# Nanobody mutations against a DUF4160 protein

The target is a DUF4160 domain-containing protein from Vibrionaceae, possibly one domain of a longer chain. Its binding site pairs a β-strand edge with a neighbouring helix.

Target sequence: MISTFRDYELQDKNHFHAHIEVNPTGLLDVDIIENKEHHQTELCNVSFEKLAGKTRLKGKEAQNQWQLDLDDKDAIELYLLISKANEEYETLMRDL

Starting nanobody: EVQLVESGGGVVQPGGSLRLSCAASGFTDDFGEMYWYRQAAGIERELIASIFSDDAARYVDSVKGRFTISRDNSENTMYLQMNSLRAEDTGLYYCARSESFGVNFPYPAGDEFAYWGQGTLVTVSS

Co-folded model of the target and the binder:
């Protein structure tokens, strides 16, 4: 399995760009290009919240909580990628 | 006002089939994750299937291969096709919808915004 990469325009006031890696080791890596912000969160700790006209992607860790807003089309694509990768990762771990 | 209404429950013999429906109203879009739960007497409600879009359905092992979840966004309706029913499938079946959801199964993280139906009873007995 190999990582999947996507670039999305964020739907906040800054319109920054996120470079996102869906990692087959069960991790999501998020890089905000314009401000060099970095996040790494387990796929199982990522969640989505539907808002008016956009979708909020959230990552939660014990000390690191982050969020970004995506247009709905991008959020649907990312949800499917993350969900598939998480399912495949959990299947691999269960088979060991 | 948001409502979820289940229907299609009934009495069926083991090995039989039923199709449950969950009619949703009061939603302005077809976005969000929808779920089927069931509750047998004396135990907690358990998640049995979820669906985000036509391409993303998930099932617990006890129903995998027997049950099929689907949704018809033009009718705002979700379905559960239940085949090869067993006595242990007896219970009250609820639909639910969440606009805050994770990717985990069977314990999604979004139940703080979940909407629930009242349930429809399925009885599998000879």
């Amino acid at each position: 399995m190999i990582s999947t990469f996507r670039d999305y325009e964020l739907q906040d006031k800054n319109h920054f760009h996120a470079h996102i890696e869906v990692n087959p080791t069960g991790l999501l890596d998020v890089d905000i290009i314009e401000n060099k912000e970095h996040h790494q969160t387990e796929l199982c700790n990522v969640s989505f919240e539907k808002l008016a006209g956009k979708t909020r992607l959230k990552g939660k860790e014990a000390q690191n909580q982050w969020q970004l807003d995506l247009d709905d089309k991008d959020a649907i694509e990312l949800y499917l990628l993350i969900s598939k990768a998480n399912e495949e990762y959990e299947t691999l771990m269960r088979d060991l | 006002e948001v409502q979820l209404v289940e229907s299609g429950g009934g009495v069926v013999q083991p090995g039989g089939s039923l199709r449950l429906s969950c009619a949703a109203s009061g939603f302005t879009d077809d976005f969000g994750e929808m779920y089927w739960y069931r509750q047998a007497a004396g135990i907690e409600r358990e998640l049995i299937a979820s669906i985000f879009s036509d391409d993303a359905a998930r099932y617990v092992d006890s129903v995998k291969g027997r049950f099929t979840i689907s949704r018809d966004n033009s009718e705002n309706t979700m379905y559960l096709q239940m085949n090869s029913l067993r006595a242990e499938d007896t219970g009250l079946y609820y639909c639910a919808r969440s606009e805050s959801f994770g990717v985990n199964f069977p314990y999604p993280a979004g139940d703080e915004f979940a909407y629930w139906g009242q349930g429809t009873l399925v009885t599998v007995s000879s």

All structures and changes in binding described here come from computation, and none has been checked by experiment. Residues are numbered sequentially along each chain, not by an antibody scheme.

In the starting model, the binder's CDR3 runs along the target strand carrying Phe48, Glu49 and Lys50. All three CDRs also meet the target helix, around Ile76 and Tyr79. Each candidate mutates the working design, meaning the best nanobody so far.

## R58H/G102I

Predicted binding is greatly reduced by R58H/G102I. Binder Arg58 hydrogen-bonds to target Tyr79, which the shorter histidine may not reach, while Gly102 only grazes the target. The candidate has no reliable pose, so neither mutation can be singled out.

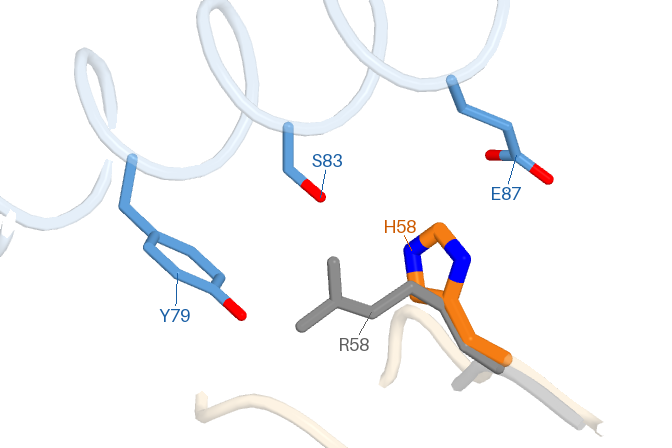
R58H overlaid on the earlier pose, with the old side chain gray, the new one orange, and target Tyr79, Ser83 and Glu87 blue. These views use one predicted model apiece and draw its polar contacts as dashes; the description keeps to bonds found in a majority of the models.

## F52W/F101I

F52W/F101I is predicted to bind far more weakly. Binder Phe52 rests against target Ile76 and Tyr79, and binder Phe101 against Phe48 and Tyr79. Tryptophan may crowd the helix and isoleucine may underfill the aromatic patch, though the new geometry is uncertain.

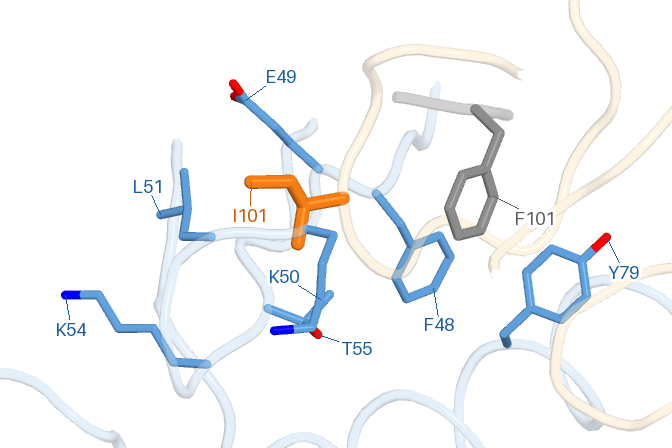
F101I overlaid on the earlier pose, near target Phe48, Lys50 and Tyr79.

## V103Y/N104M

The predicted effect of V103Y/N104M is strongly negative. Binder Val103 fits against the target helix, where tyrosine could be too bulky. Binder Asn104 hydrogen-bonds to the backbone of target Cys44, a role that suits methionine poorly. No dependable model settles which matters.

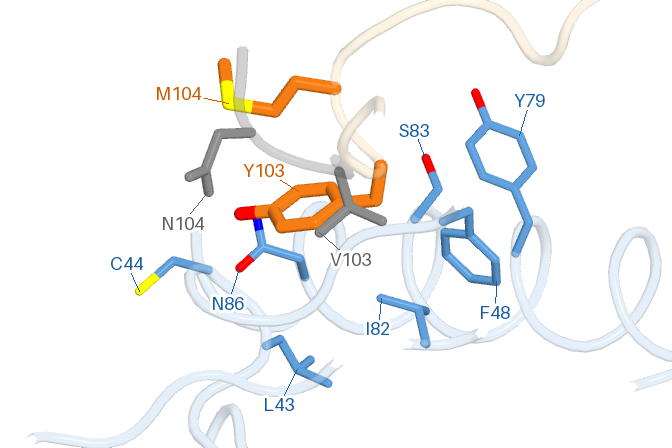
V103Y/N104M beside target Cys44, Tyr79, Ile82 and Asn86.

## F31S/F101I

F31S/F101I is far inferior by the score. Binder Phe31 lies against target Lys50, Thr55 and Ile76. Removing its ring along with that of Phe101 probably sacrifices much buried surface, although the candidate cannot be placed with confidence.

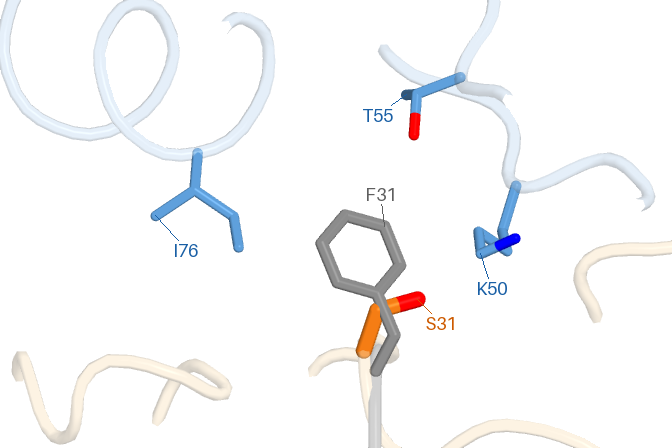
F31S overlaid on the earlier pose, near target Lys50, Thr55 and Ile76.

## F52V/F105I

F52V/F105I is predicted to impair binding. Valine may be too short to span target Ile76 and Tyr79 as binder Phe52 does. Binder Phe105 has no consistent target contact, so any effect there is unexplained, and the new pose is uncertain.

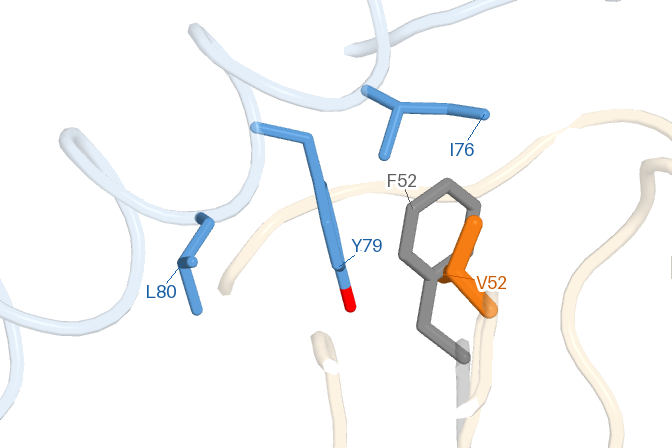
F52V beside target Ile76, Tyr79 and Leu80.

## E99D/F101I

With E99D/F101I, predicted binding is sharply reduced. Binder Glu99 and Phe101 pair backbone to backbone with target Lys50 and Phe48, respectively. Both replacements could keep such bonds, so lost aromatic packing is a plausible cause, but no trustworthy pose confirms it.

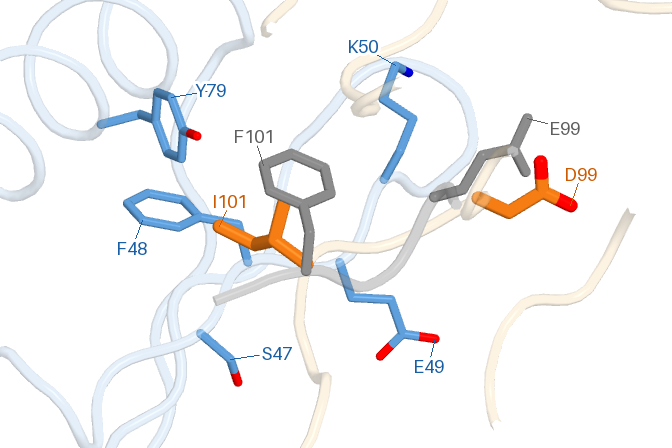
E99D/F101I overlaid on the earlier pose, near target Phe48, Lys50 and Tyr79.

## F31L/V103W

F31L/V103W is predicted to bind more weakly. Leucine offers target Lys50 and Ile76 less surface than phenylalanine, and tryptophan may not fit where valine meets target Ile82 and Ser83. The new contacts remain unresolved.

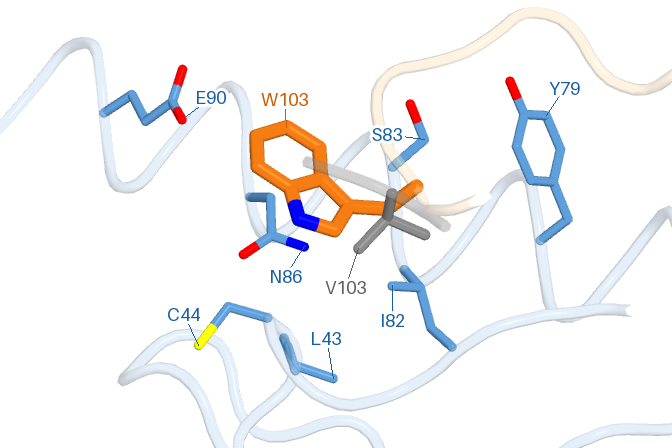
V103W beside target Leu43, Tyr79, Ile82, Ser83 and Asn86.

## F31I/G102F

The predicted effect of F31I/G102F is negative. The binder loses a flat ring beside target Lys50 and gains one near target Ser47. Without a reliable pose, the two contributions cannot be separated. The starting nanobody remains the working design.

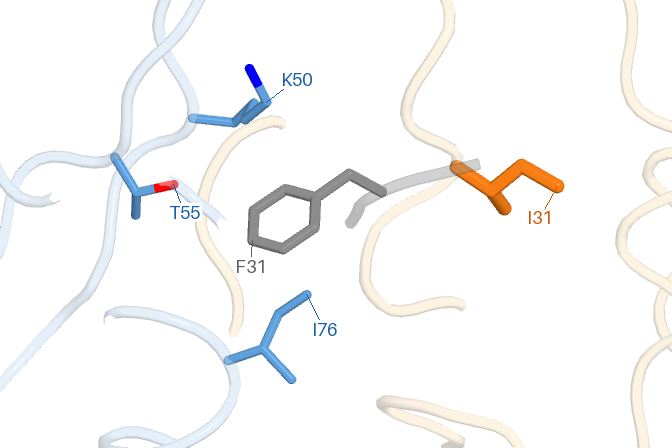
F31I overlaid on the earlier pose, near target Lys50, Thr55 and Ile76.

## E99D/S100R

Predicted binding is greatly improved by E99D/S100R. Binder Asp99 keeps the backbone hydrogen bond to target Lys50 and adds packing and a salt bridge with it. Binder Arg100 lies against target Glu49, as serine did. Its positive charge may suit that acidic neighbour, although no salt bridge appears there.

Elsewhere, binder Phe31 gains a backbone hydrogen bond to target Lys50, and binder Phe52 reaches target Leu80. Binder Arg97 also comes close to Lys50, a possible repulsion. The two mutations share the credit, and both enter the working design.

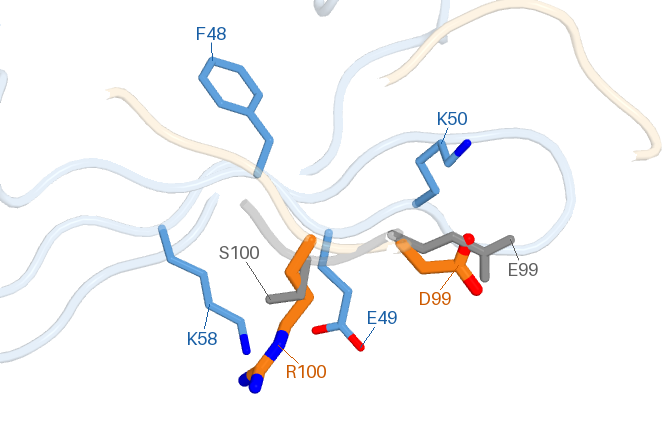
E99D/S100R beside target Phe48, Glu49, Lys50 and Lys58.

## G102F/V103I

G102F/V103I is predicted to bind more tightly. Binder Phe102 rests on target Ser47, which glycine hardly reached. Binder Ile103 keeps valine's contacts with target Ile82, Ser83 and Asn86, adds Leu43, Cys44, Val46 and Tyr79, and pairs its backbone with Val46.

One extra carbon appears to help fill the space between strand and helix, and the combined gains seem to outweigh the loss of binder Asn104's hydrogen bond to Cys44. Both mutations are carried forward.

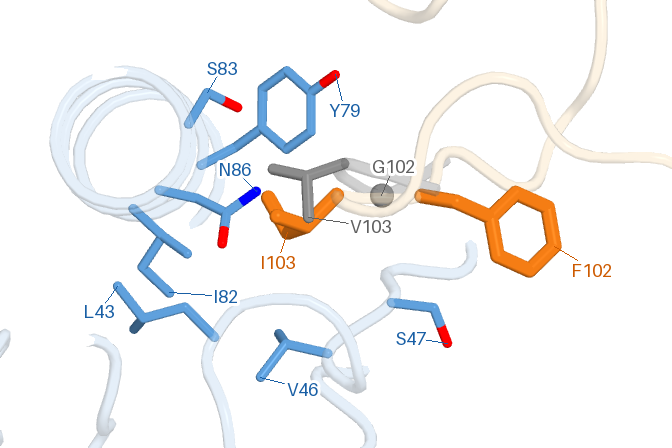
G102F/V103I beside target Leu43, Val46, Ser47, Tyr79 and Ile82.

## F31S/F101I on the updated design

F31S/F101I is again far inferior by the score. Binder Phe31 now touches target Lys50, Asp72 and Ile76, and binder Phe101 touches Phe48, Lys50 and Tyr79. No credible pose emerges, suggesting that the revised CDR3 cannot compensate for losing both rings.

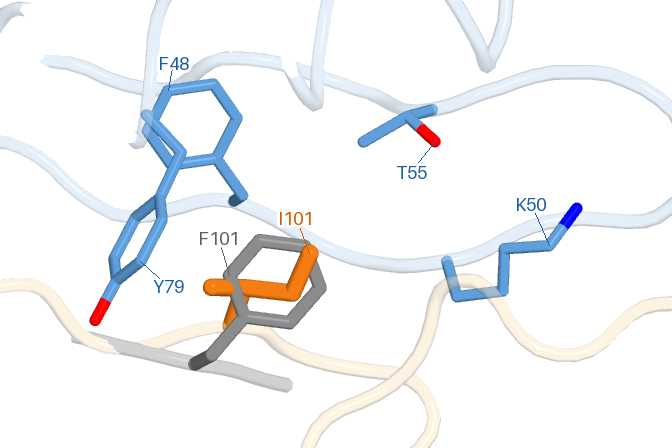
F101I beside target Phe48, Lys50, Thr55 and Tyr79.

## D99E/F102Y

Predicted binding is reduced by D99E/F102Y. Binder residue 99 keeps its backbone bond to target Lys50, and tyrosine meets target Ser47 as phenylalanine did. Asp99's salt bridge is already absent from the working design's model, so the contacts do not explain the decline.

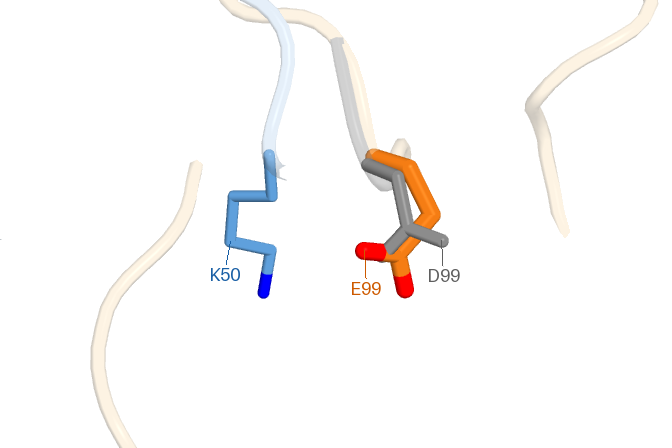
D99E beside target Lys50.

## F52L/A56L

F52L/A56L is predicted to impair binding severely. Binder Leu52 retains target Tyr79 but loses Ile76 and Leu80. Binder Leu56 presses on Tyr79 and Leu80, whereas alanine only brushed Leu80. Binder Phe31 also loses its hydrogen bond to target Lys50 and its contact with Asp72, so repacking CDR2 may displace CDR1.

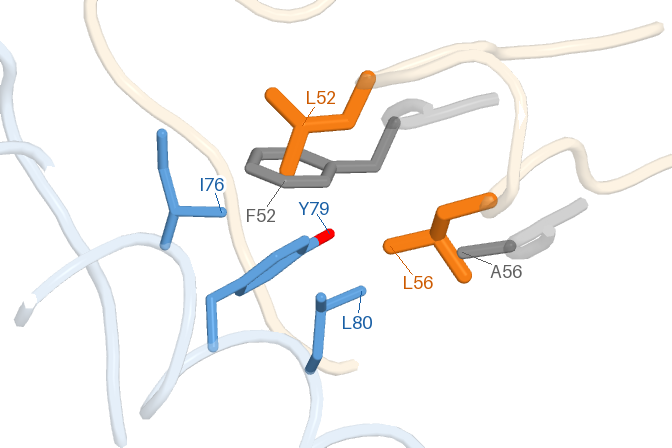
F52L/A56L beside target Ile76, Tyr79 and Leu80.

## F101L/F102L

The predicted effect of F101L/F102L is strongly negative. Binder Leu101 still meets target Phe48 and Tyr79 but no longer Lys50, and Leu102 only skims the target. Lys50 also loses its salt bridge with binder Asp29 and its hydrogen bond with binder Phe31. Hydrophobicity alone seems insufficient to replace these two rings.

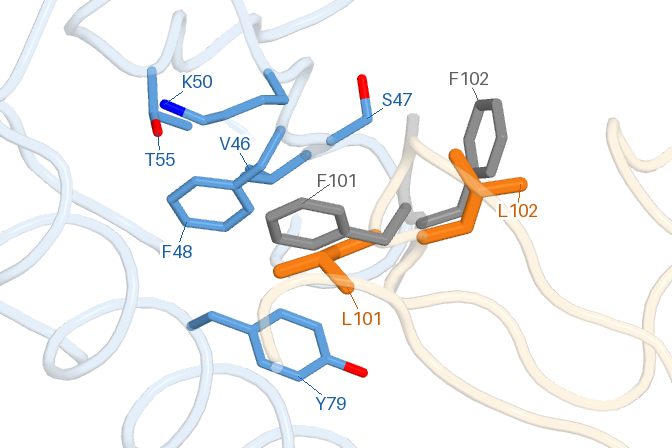
F101L/F102L beside target Ser47, Phe48, Lys50 and Tyr79.

## F31E/R100E

F31E/R100E is predicted to bind much more weakly. The replaced binder residues touch target Asp72 and Glu49, respectively, so each glutamate would face a like charge. Repulsion and lost packing are reasonable inferences, though the pose is unresolved.

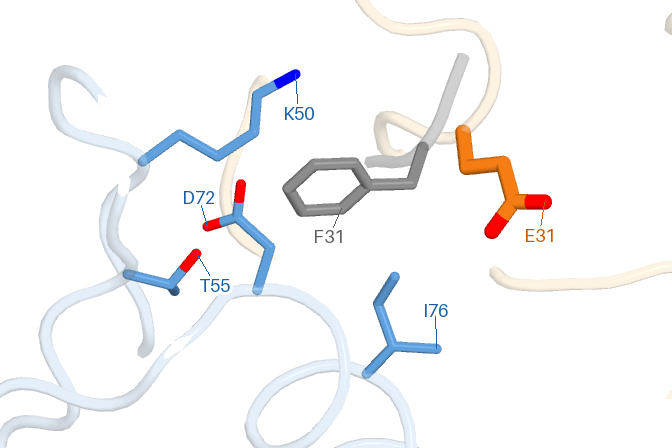
F31E overlaid on the earlier pose, near target Lys50, Asp72 and Ile76.

## D99M/F102N

With D99M/F102N, predicted binding is greatly reduced. Methionine removes a negative charge near target Lys50, and asparagine removes the ring covering target Ser47. Either could matter, and no reliable model distinguishes them.

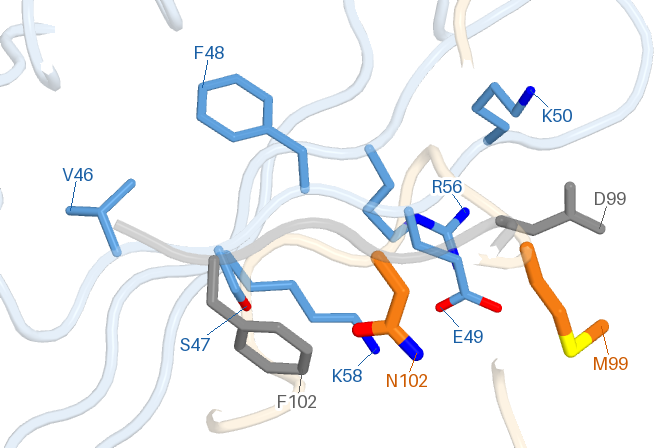
D99M/F102N overlaid on the earlier pose, near target Ser47, Glu49 and Lys50.

## F31S/E33A

F31S/E33A is far inferior by the score. Serine is unlikely to reproduce the ring's packing on target Lys50 and Ile76, and alanine cannot make binder Glu33's hydrogen bond to target Tyr79. CDR1 probably loses much of its hold, although its new placement is uncertain.

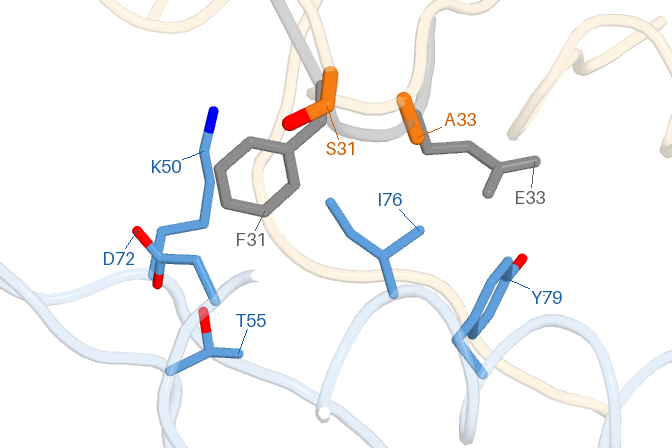
F31S/E33A overlaid on the earlier pose, near target Lys50, Ile76 and Tyr79.

## F31M/I103G

F31M/I103G is predicted to impair binding greatly. Flexible methionine replaces the ring beside target Lys50. Glycine deletes the side chain bridging target Val46 and Ile82 and may loosen CDR3, but there is no dependable pose to check.

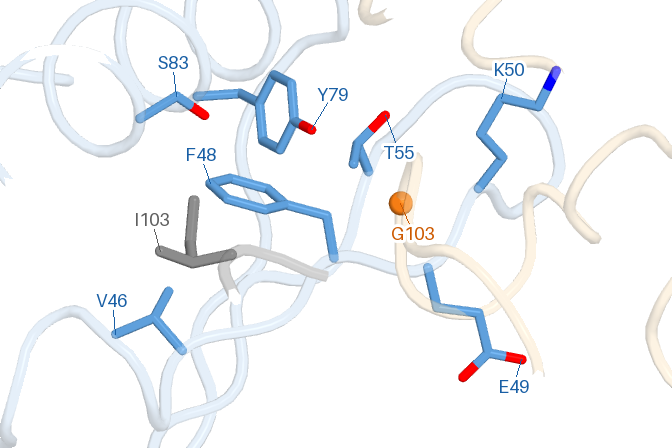
I103G overlaid on the earlier pose, near target Val46, Phe48, Tyr79 and Ser83.

## The final design: E99D/S100R/G102F/V103I

The best design carries these four CDR3 mutations and is predicted to bind far more tightly than the start. Confidence in its modelled interface is moderate.

Final sequence: EVQLVESGGGVVQPGGSLRLSCAASGFTDDFGEMYWYRQAAGIERELIASIFSDDAARYVDSVKGRFTISRDNSENTMYLQMNSLRAEDTGLYYCARSDRFFINFPYPAGDEFAYWGQGTLVTVSS

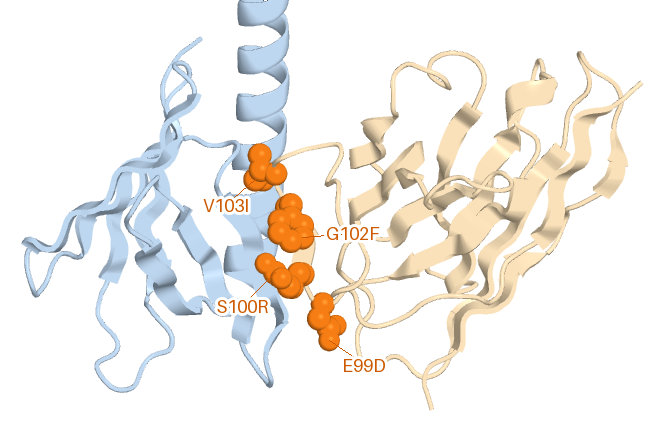
The final complex, with the target pale blue, the binder pale orange and the mutated side chains as orange spheres.

## What this target wants from a binder

The predictions favor a CDR3 that pairs with the target strand, joining the backbones of binder positions 99, 101 and 103 to target Lys50, Phe48 and Val46. The preferred side chains are a short acid at 99, arginine at 100 beside target Glu49, phenylalanines at 101 and 102, and a medium-sized aliphatic residue, isoleucine, at 103.

Around this loop, the models favor keeping binder Phe31 and Phe52 against the helix, Asp29 near target Lys50, and Glu33 and Arg58 as hydrogen-bond partners for target Tyr79. They disfavor replacing the phenylalanines at 31, 52 and 101, placing acids at 31 and 100, and using glycine or a large aromatic at 103. Because the mutations come in pairs, each single-position preference remains an inference.